# A nanobody on the helical face of a RelE/ParE toxin

The surface we are looking at is a hydrophobic patch, formed by helices and a neighbouring strand and bordered by charged side chains. It belongs to a RelE/ParE family toxin from a type II toxin-antitoxin system in Bacteroidota, and a nanobody covers it with all three CDR loops. Every structure and binding effect here comes from computation, and none from an experiment.

Target sequence: MKSGFNIIWSDEAKNNLLCIIDYFETNWNEKGLRNFFEKFEKTLQLISQNPQIFRLTNKRKNVRKCVFSKQTSIYYKFENNKVYLITLFDNRQNPKRLKILKVK

Starting nanobody: QVQLVESGGGLVQPGGSLRLSCAASGFNIRIYNLYWVRQAPGKGPEWLSHMPPFSDDKKYTDSVKGRFTISRDNAKNTLYLQMNSLKPDDTAVYYCVARLPPLRGDPYWGQGTQVTVSS

We number residues sequentially along each chain, without an antibody numbering scheme. In CDR1, Ile31 rests on the target's Lys14, Leu17, Leu18 and Ile21, while Arg30 forms salt bridges with Asp22 and Glu25. In CDR2, Pro53 and Phe54 gather around the target's Phe37. CDR3 residues 100 to 103 run from the target's Trp9 to Glu41 and Leu44.

All replacements are in the nanobody. Each mutant is made from, and compared with, the working design, meaning the best one so far.

## CDR1 and CDR3 on the hydrophobic patch

We begin with Y32F/P102D, which leaves computed binding about level. CDR1's Tyr32 only grazes the target's Lys14, and Phe32 makes no lasting contact. In CDR3, Asp102 keeps proline's contacts with the target's Ile7 and Leu44 and adds a hydrogen bond to Trp9. However, its neighbours lose their backbone hydrogen bonds to the target's Trp9 and Glu41, so gains and losses may cancel. We keep the starting design.

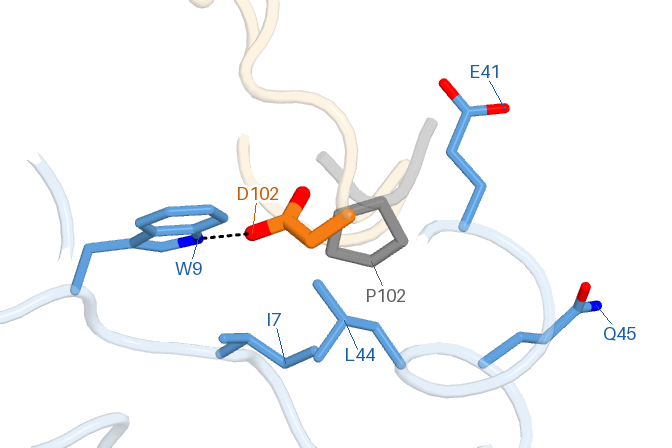
P102D, with the old side chain in gray, the new one in orange, and target residues Ile7, Trp9, Glu41, Leu44 and Gln45 in blue. Only one of the repeated predictions is pictured each time, with dashes for its possible hydrogen bonds; the description keeps to bonds found in a majority of the models.

I31V is predicted to diminish binding sharply. Valine is just one carbon shorter, yet the nanobody can no longer be placed reliably on the target. Isoleucine's extra reach is probably needed to fill the space among the target's Lys14, Leu17, Leu18 and Ile21.

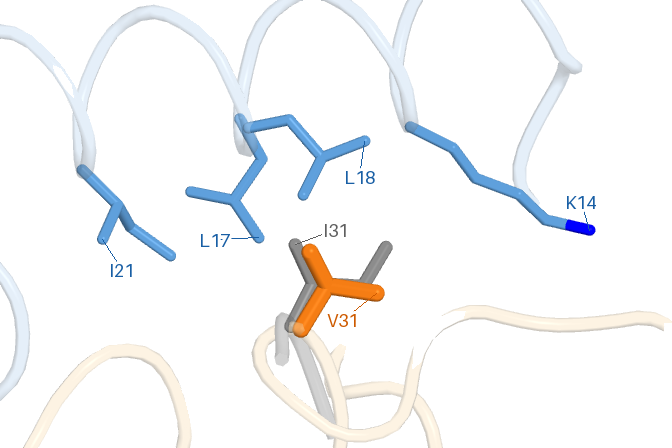
I31V laid onto the earlier pose, beside target Lys14, Leu17, Leu18 and Ile21.

With P101E, computed binding goes far down. The nanobody's Pro101 lies against the target's Trp9 and Phe40 and hydrogen-bonds to Trp9 through its backbone. The mutant has no dependable pose, plausibly because glutamate brings charge into an aromatic site and loosens the loop.

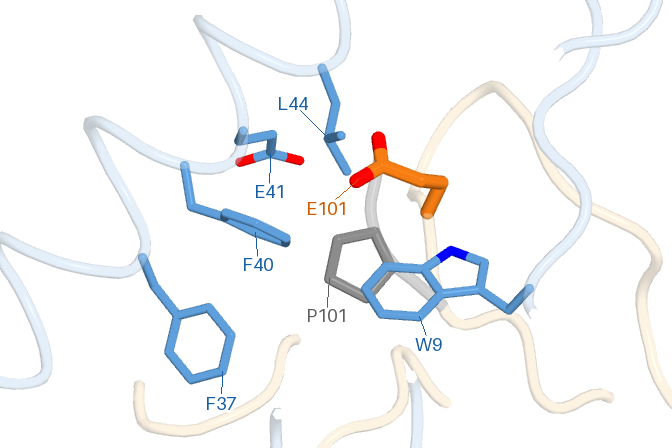
P101E near target Trp9, Phe37, Phe40, Glu41 and Leu44.

## The rim near Arg34 and Lys2

D57A is expected to help. This CDR2 position only brushes the target's Arg34, before and after, and the nanobody's Asp56 now sits near the like-charged target Glu30. These contacts do not explain the gain. The mutant becomes the working design.

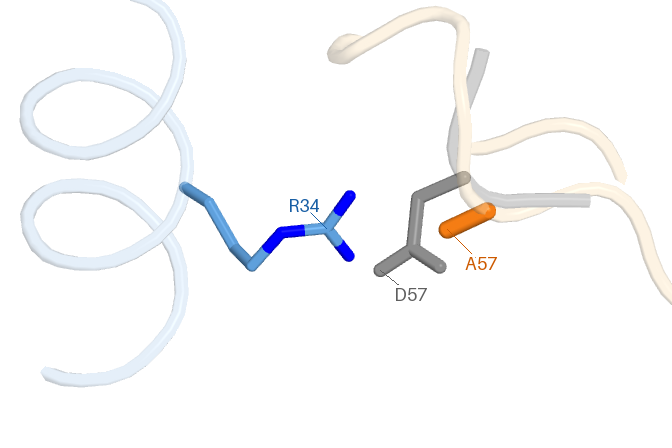
D57A beside target Arg34.

Computed binding goes up with G26V/R104P. CDR1 position 26 has no stable target contact in either form. In CDR3, Arg104 skims several target residues, whereas Pro104 settles against Lys2. The nanobody's Leu103 gains a backbone hydrogen bond to the target's Gln45, although Pro101 loses contact with Phe40. Proline may steady the loop, but we cannot divide the credit, and both replacements go forward.

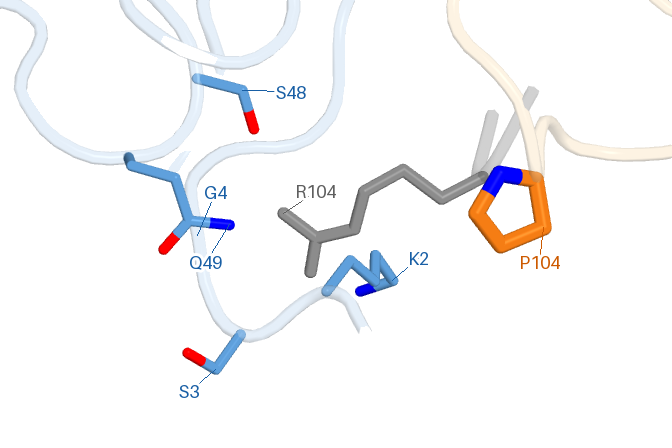
R104P with target Lys2, Ser3, Gly4, Ser48 and Gln49.

S55L is predicted to boost binding. Serine in CDR2 grazes the target's Arg34, and leucine merely grazes Glu30. The gains appear elsewhere: the nanobody's Phe27 meets the target's Lys14, and Asp56 forms a salt bridge with Arg34. The benefit may therefore be indirect. Leu55 joins the working design.

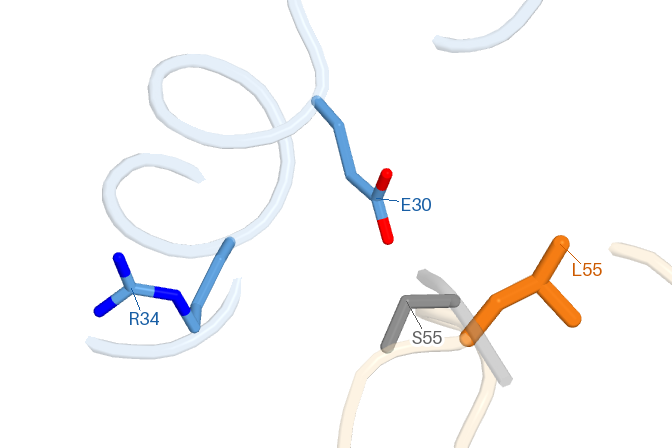
S55L near target Glu30 and Arg34.

L55G/G105D is expected to hurt badly. Gly55 gives up leucine's faint contact with the target's Glu30, while Asp105, at a previously unengaged CDR3 position, forms a salt bridge with the target's Lys2. A new salt bridge evidently does not guarantee a better prediction, and this pair alone cannot tell us which replacement is costly.

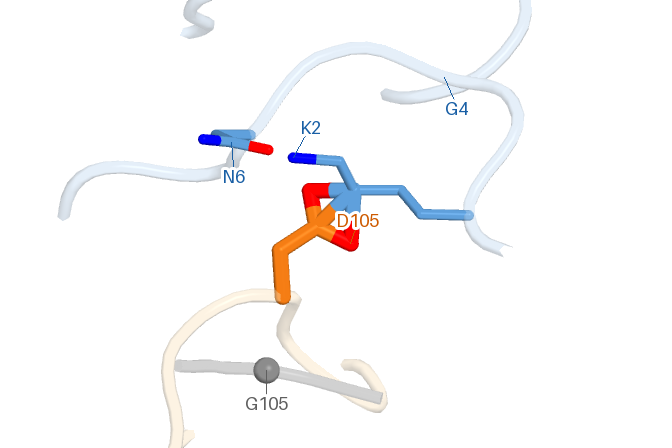
G105D near target Lys2, Gly4 and Asn6.

## Around Leu18, Trp9 and Glu41

For I31V/P104R, computed binding goes steeply down. No reliable pose remains to show what replaces Ile31's hydrophobic contacts or Pro104's light touch on the target's Gln45. Valine was already very costly on its own, so it could account for this result without the returning arginine.

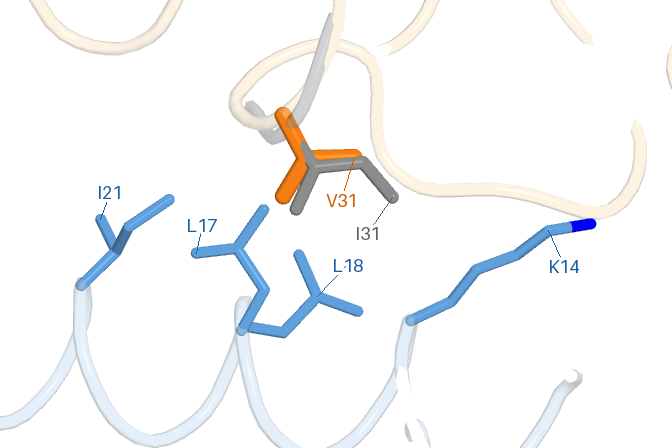
I31V with target Lys14, Leu17, Leu18 and Ile21.

N28T/L100I is predicted to diminish binding greatly. In the working design, CDR1's Asn28 leans on the target's Leu18, and CDR3's Leu100 on Trp9. The mutant cannot be placed with confidence. Both new side chains branch right beside the backbone, which might disturb either fit.

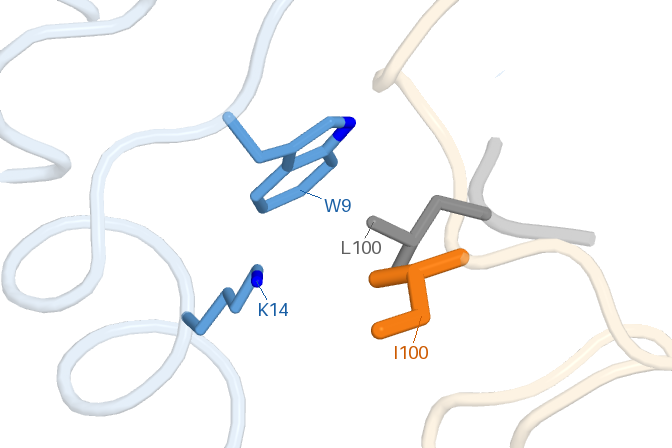
L100I laid onto the earlier pose, beside target Trp9 and Lys14.

N33Y/D106E is expected to make little difference. Where CDR1's Asn33 has no stable contact, tyrosine reaches the target's Phe37 and hydrogen-bonds to Glu41. In CDR3, Glu106 loses aspartate's slight touch on the target's Asn6. CDR2 gains some hydrophobic contacts, but the nanobody's Phe27 leaves Lys14 and its Asp56 loses the salt bridge, perhaps offsetting the gains. The working design stays as it is.

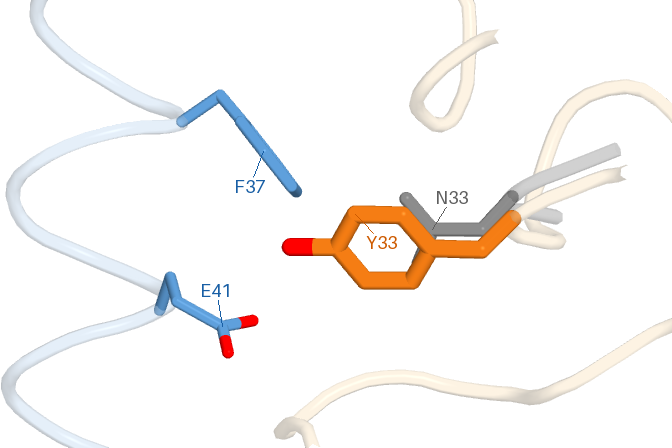
N33Y beside target Phe37 and Glu41.

Computed binding goes down heavily with I31T. Threonine is shorter and more polar than isoleucine, and the position of the nanobody again becomes uncertain. Together with valine, this suggests that the site by the target's Leu17 and Leu18 needs isoleucine's full hydrophobic bulk.

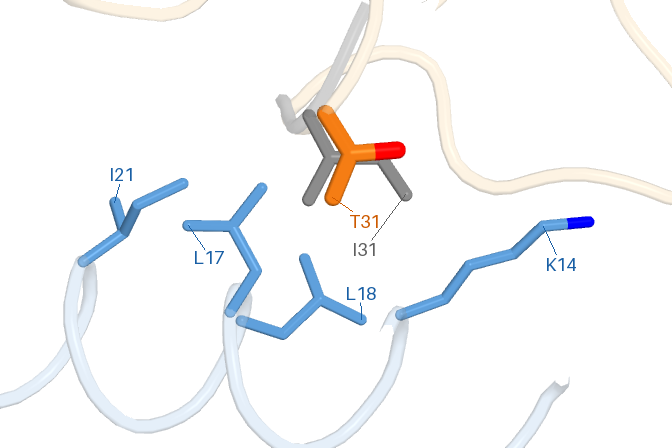
I31T with target Lys14, Leu17, Leu18 and Ile21.

P102F/P104R is expected to hurt severely. Pro102 fits against the target's Ile7, Leu44 and Gln45, and Pro104 just reaches Gln45. The mutant yields no trustworthy pose. Phenylalanine may be too bulky here, or removing both prolines may leave CDR3 too flexible.

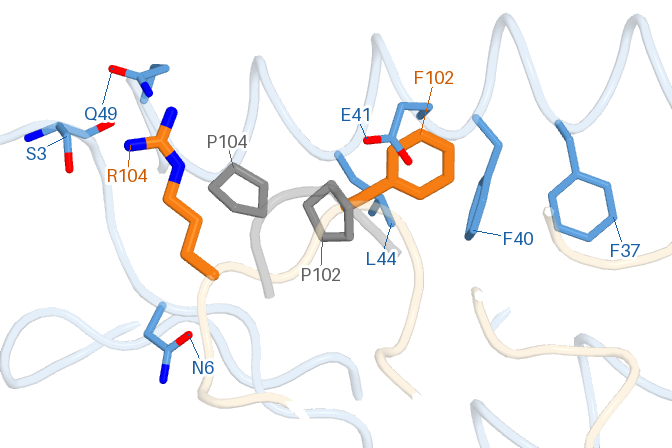
P102F/P104R laid onto the earlier pose, among target Ser3, Asn6, Phe37, Phe40, Glu41, Leu44 and Gln49.

G105D on its own is predicted to diminish binding substantially. This time the aspartate only skims the target's Asn6 and Ile7, while the nanobody's Phe27 and Asp56 lose their contacts with Lys14 and Arg34. Both Asp105 mutants fare poorly, with or without a salt bridge to the target's Lys2, so the loop may need glycine's backbone freedom.

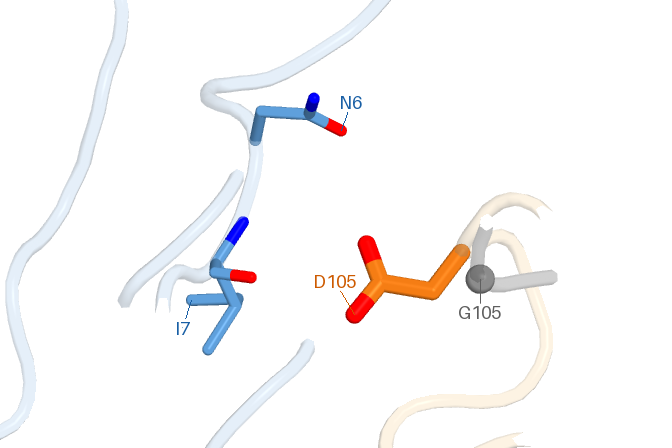
G105D beside target Asn6 and Ile7.

## The Phe37 helix and its surroundings

N33Y/L55G is expected to help. Tyr33 makes the hydrogen bond to the target's Glu41 that asparagine lacks, and Gly55, like leucine, only brushes Glu30. The Asp56 salt bridge goes, but CDR1 engages more widely: Phe27 meets the target's Asp11, Arg30 lies closer against Asp22, and Asn28 hydrogen-bonds to the backbone of the target's Leu101. Neither replacement has been tested alone, so the credit belongs to the pair, which enters the working design.

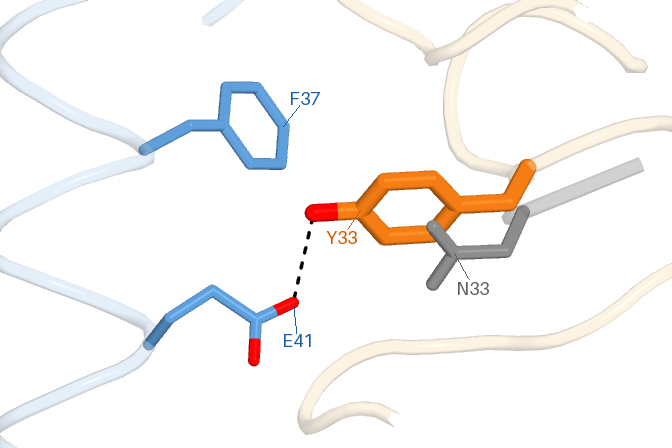
N33Y with target Phe37 and Glu41.

F54R sends computed binding far down. Phenylalanine lies against the target's Leu33, Arg34 and Phe37. Arginine keeps Leu33, reaches Ile21 and forms salt bridges with Glu25 and Glu30, but gives up Arg34 and Phe37. The nanobody's Phe27 contacts and Asn28 hydrogen bond also disappear. Charge pairing seems a poor substitute for the hydrophobic ring.

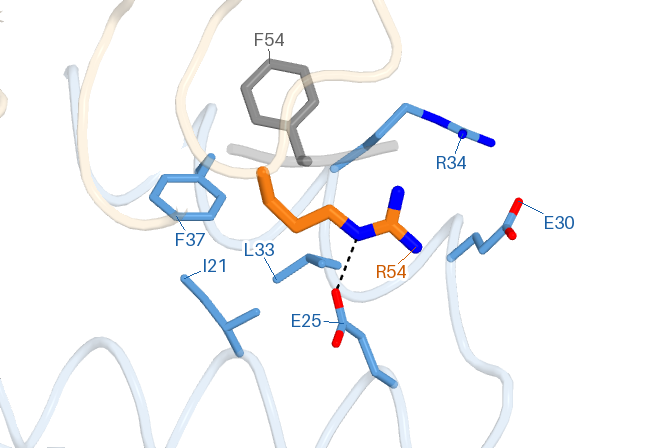
F54R among target Ile21, Glu25, Glu30, Leu33, Arg34 and Phe37.

P101A/P102L is predicted to diminish binding drastically. Here Pro101 nestles among the target's Trp9, Phe37 and Phe40, with Pro102 on Ile7, Leu44 and Gln45. The new side chains are both nonpolar, yet no convincing pose emerges. That suggests proline's shape and rigidity matter at one or both positions.

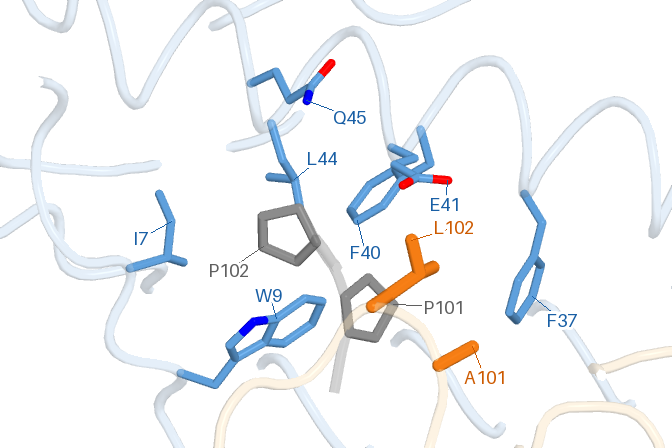
P101A/P102L with target Ile7, Trp9, Phe37, Phe40, Glu41, Leu44 and Gln45.

With Y33N/G55E, computed binding goes down. Asn33 loses the hydrogen bond to the target's Glu41, and Glu55 finds no stable partner, possibly being repelled by the target's Glu30. The Asp56 salt bridge returns, but the nanobody's Asn28, Arg30 and Leu100 each give up some contact. Either replacement could be responsible.

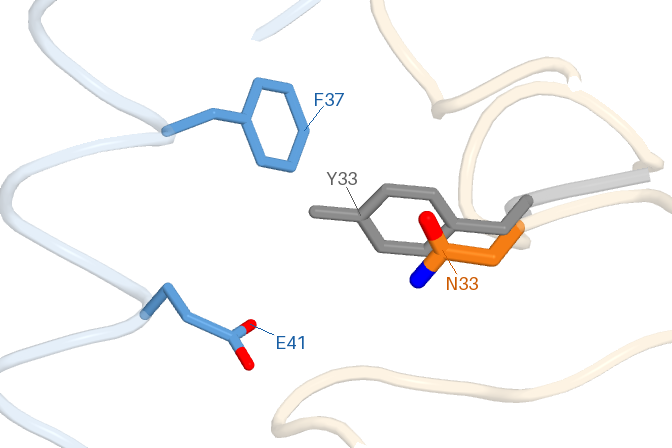
Y33N near target Phe37 and Glu41.

Y32S is expected to hurt a great deal, even though Tyr32 hardly reaches the target's Lys14. Serine makes no lasting contact, and nearby Phe27 and Asn28 lose their hold on the target's Asp11, Lys14 and Leu101. Since the earlier Phe32 mutant held level, an aromatic ring here may support the shape of CDR1.

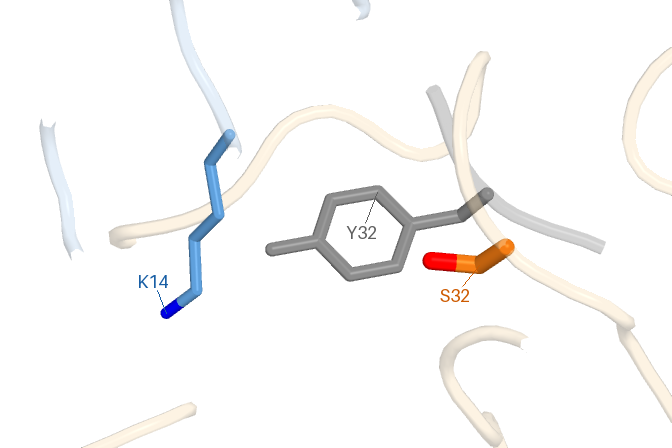
Y32S beside target Lys14.

F54H/L103I is predicted to diminish binding strongly. Histidine keeps phenylalanine's contacts with the target's Leu33, Arg34 and Phe37, and Ile103 keeps the backbone hydrogen bonds to Glu41 and Gln45 while adding contact with Glu41. These local contacts do not explain the drop. Farther away, Asp56 regains its salt bridge, but Phe27 and Asn28 again lose their hold on the target's Asp11, Lys14 and Leu101.

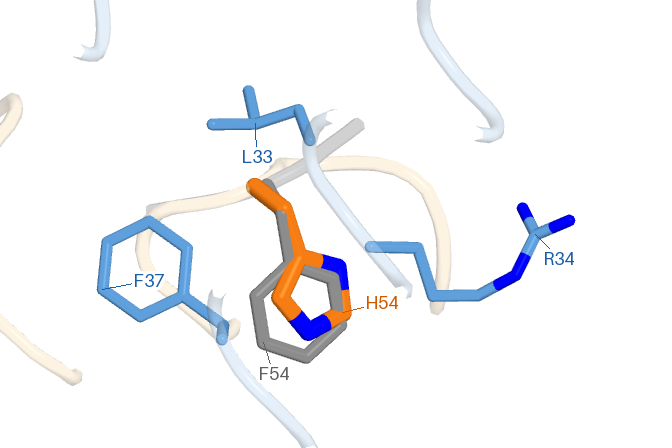
F54H with target Leu33, Arg34 and Phe37.

## What this surface asks of a binder

The best design is the working design reached with N33Y/L55G, and it differs from the start by G26V/N33Y/S55G/D57A/R104P. It is predicted to bind far better than the starting nanobody, with a confidently modelled interface.

Final nanobody: QVQLVESGGGLVQPGGSLRLSCAASVFNIRIYYLYWVRQAPGKGPEWLSHMPPFGDAKKYTDSVKGRFTISRDNAKNTLYLQMNSLKPDDTAVYYCVARLPPLPGDPYWGQGTQVTVSS

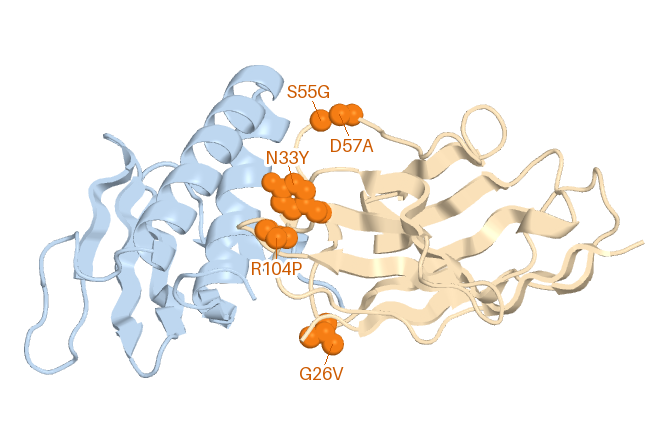
The final complex, with the target in pale blue, the nanobody in pale orange and side chains that differ from the start as orange spheres.

The predictions favor keeping the hydrophobic core and adjusting its edges. In CDR1, they favor isoleucine at 31 against the target's Leu17, Leu18 and Ile21, and an aromatic ring at 32. Around these, Phe27 covers the target's Asp11 and Lys14, Asn28 bonds to its backbone, Arg30 pairs with Asp22 and Glu25, and Tyr33, adopted together with Gly55, reaches Glu41.

In CDR2, they favor Pro53 and Phe54 on the target's Phe37, and alanine over aspartate at 57. In CDR3, they favor Leu100, Pro101, Pro102 and Leu103, whose nonpolar side chains and backbone hydrogen bonds span the target from Trp9 to Gln45, followed by Pro104 and Gly105.

They argue against shortening Ile31, stripping the ring from position 32, or placing glutamate at 101, arginine at 54 or aspartate at 105. On this target, a new salt bridge is not expected to make up for a disturbed hydrophobic fit.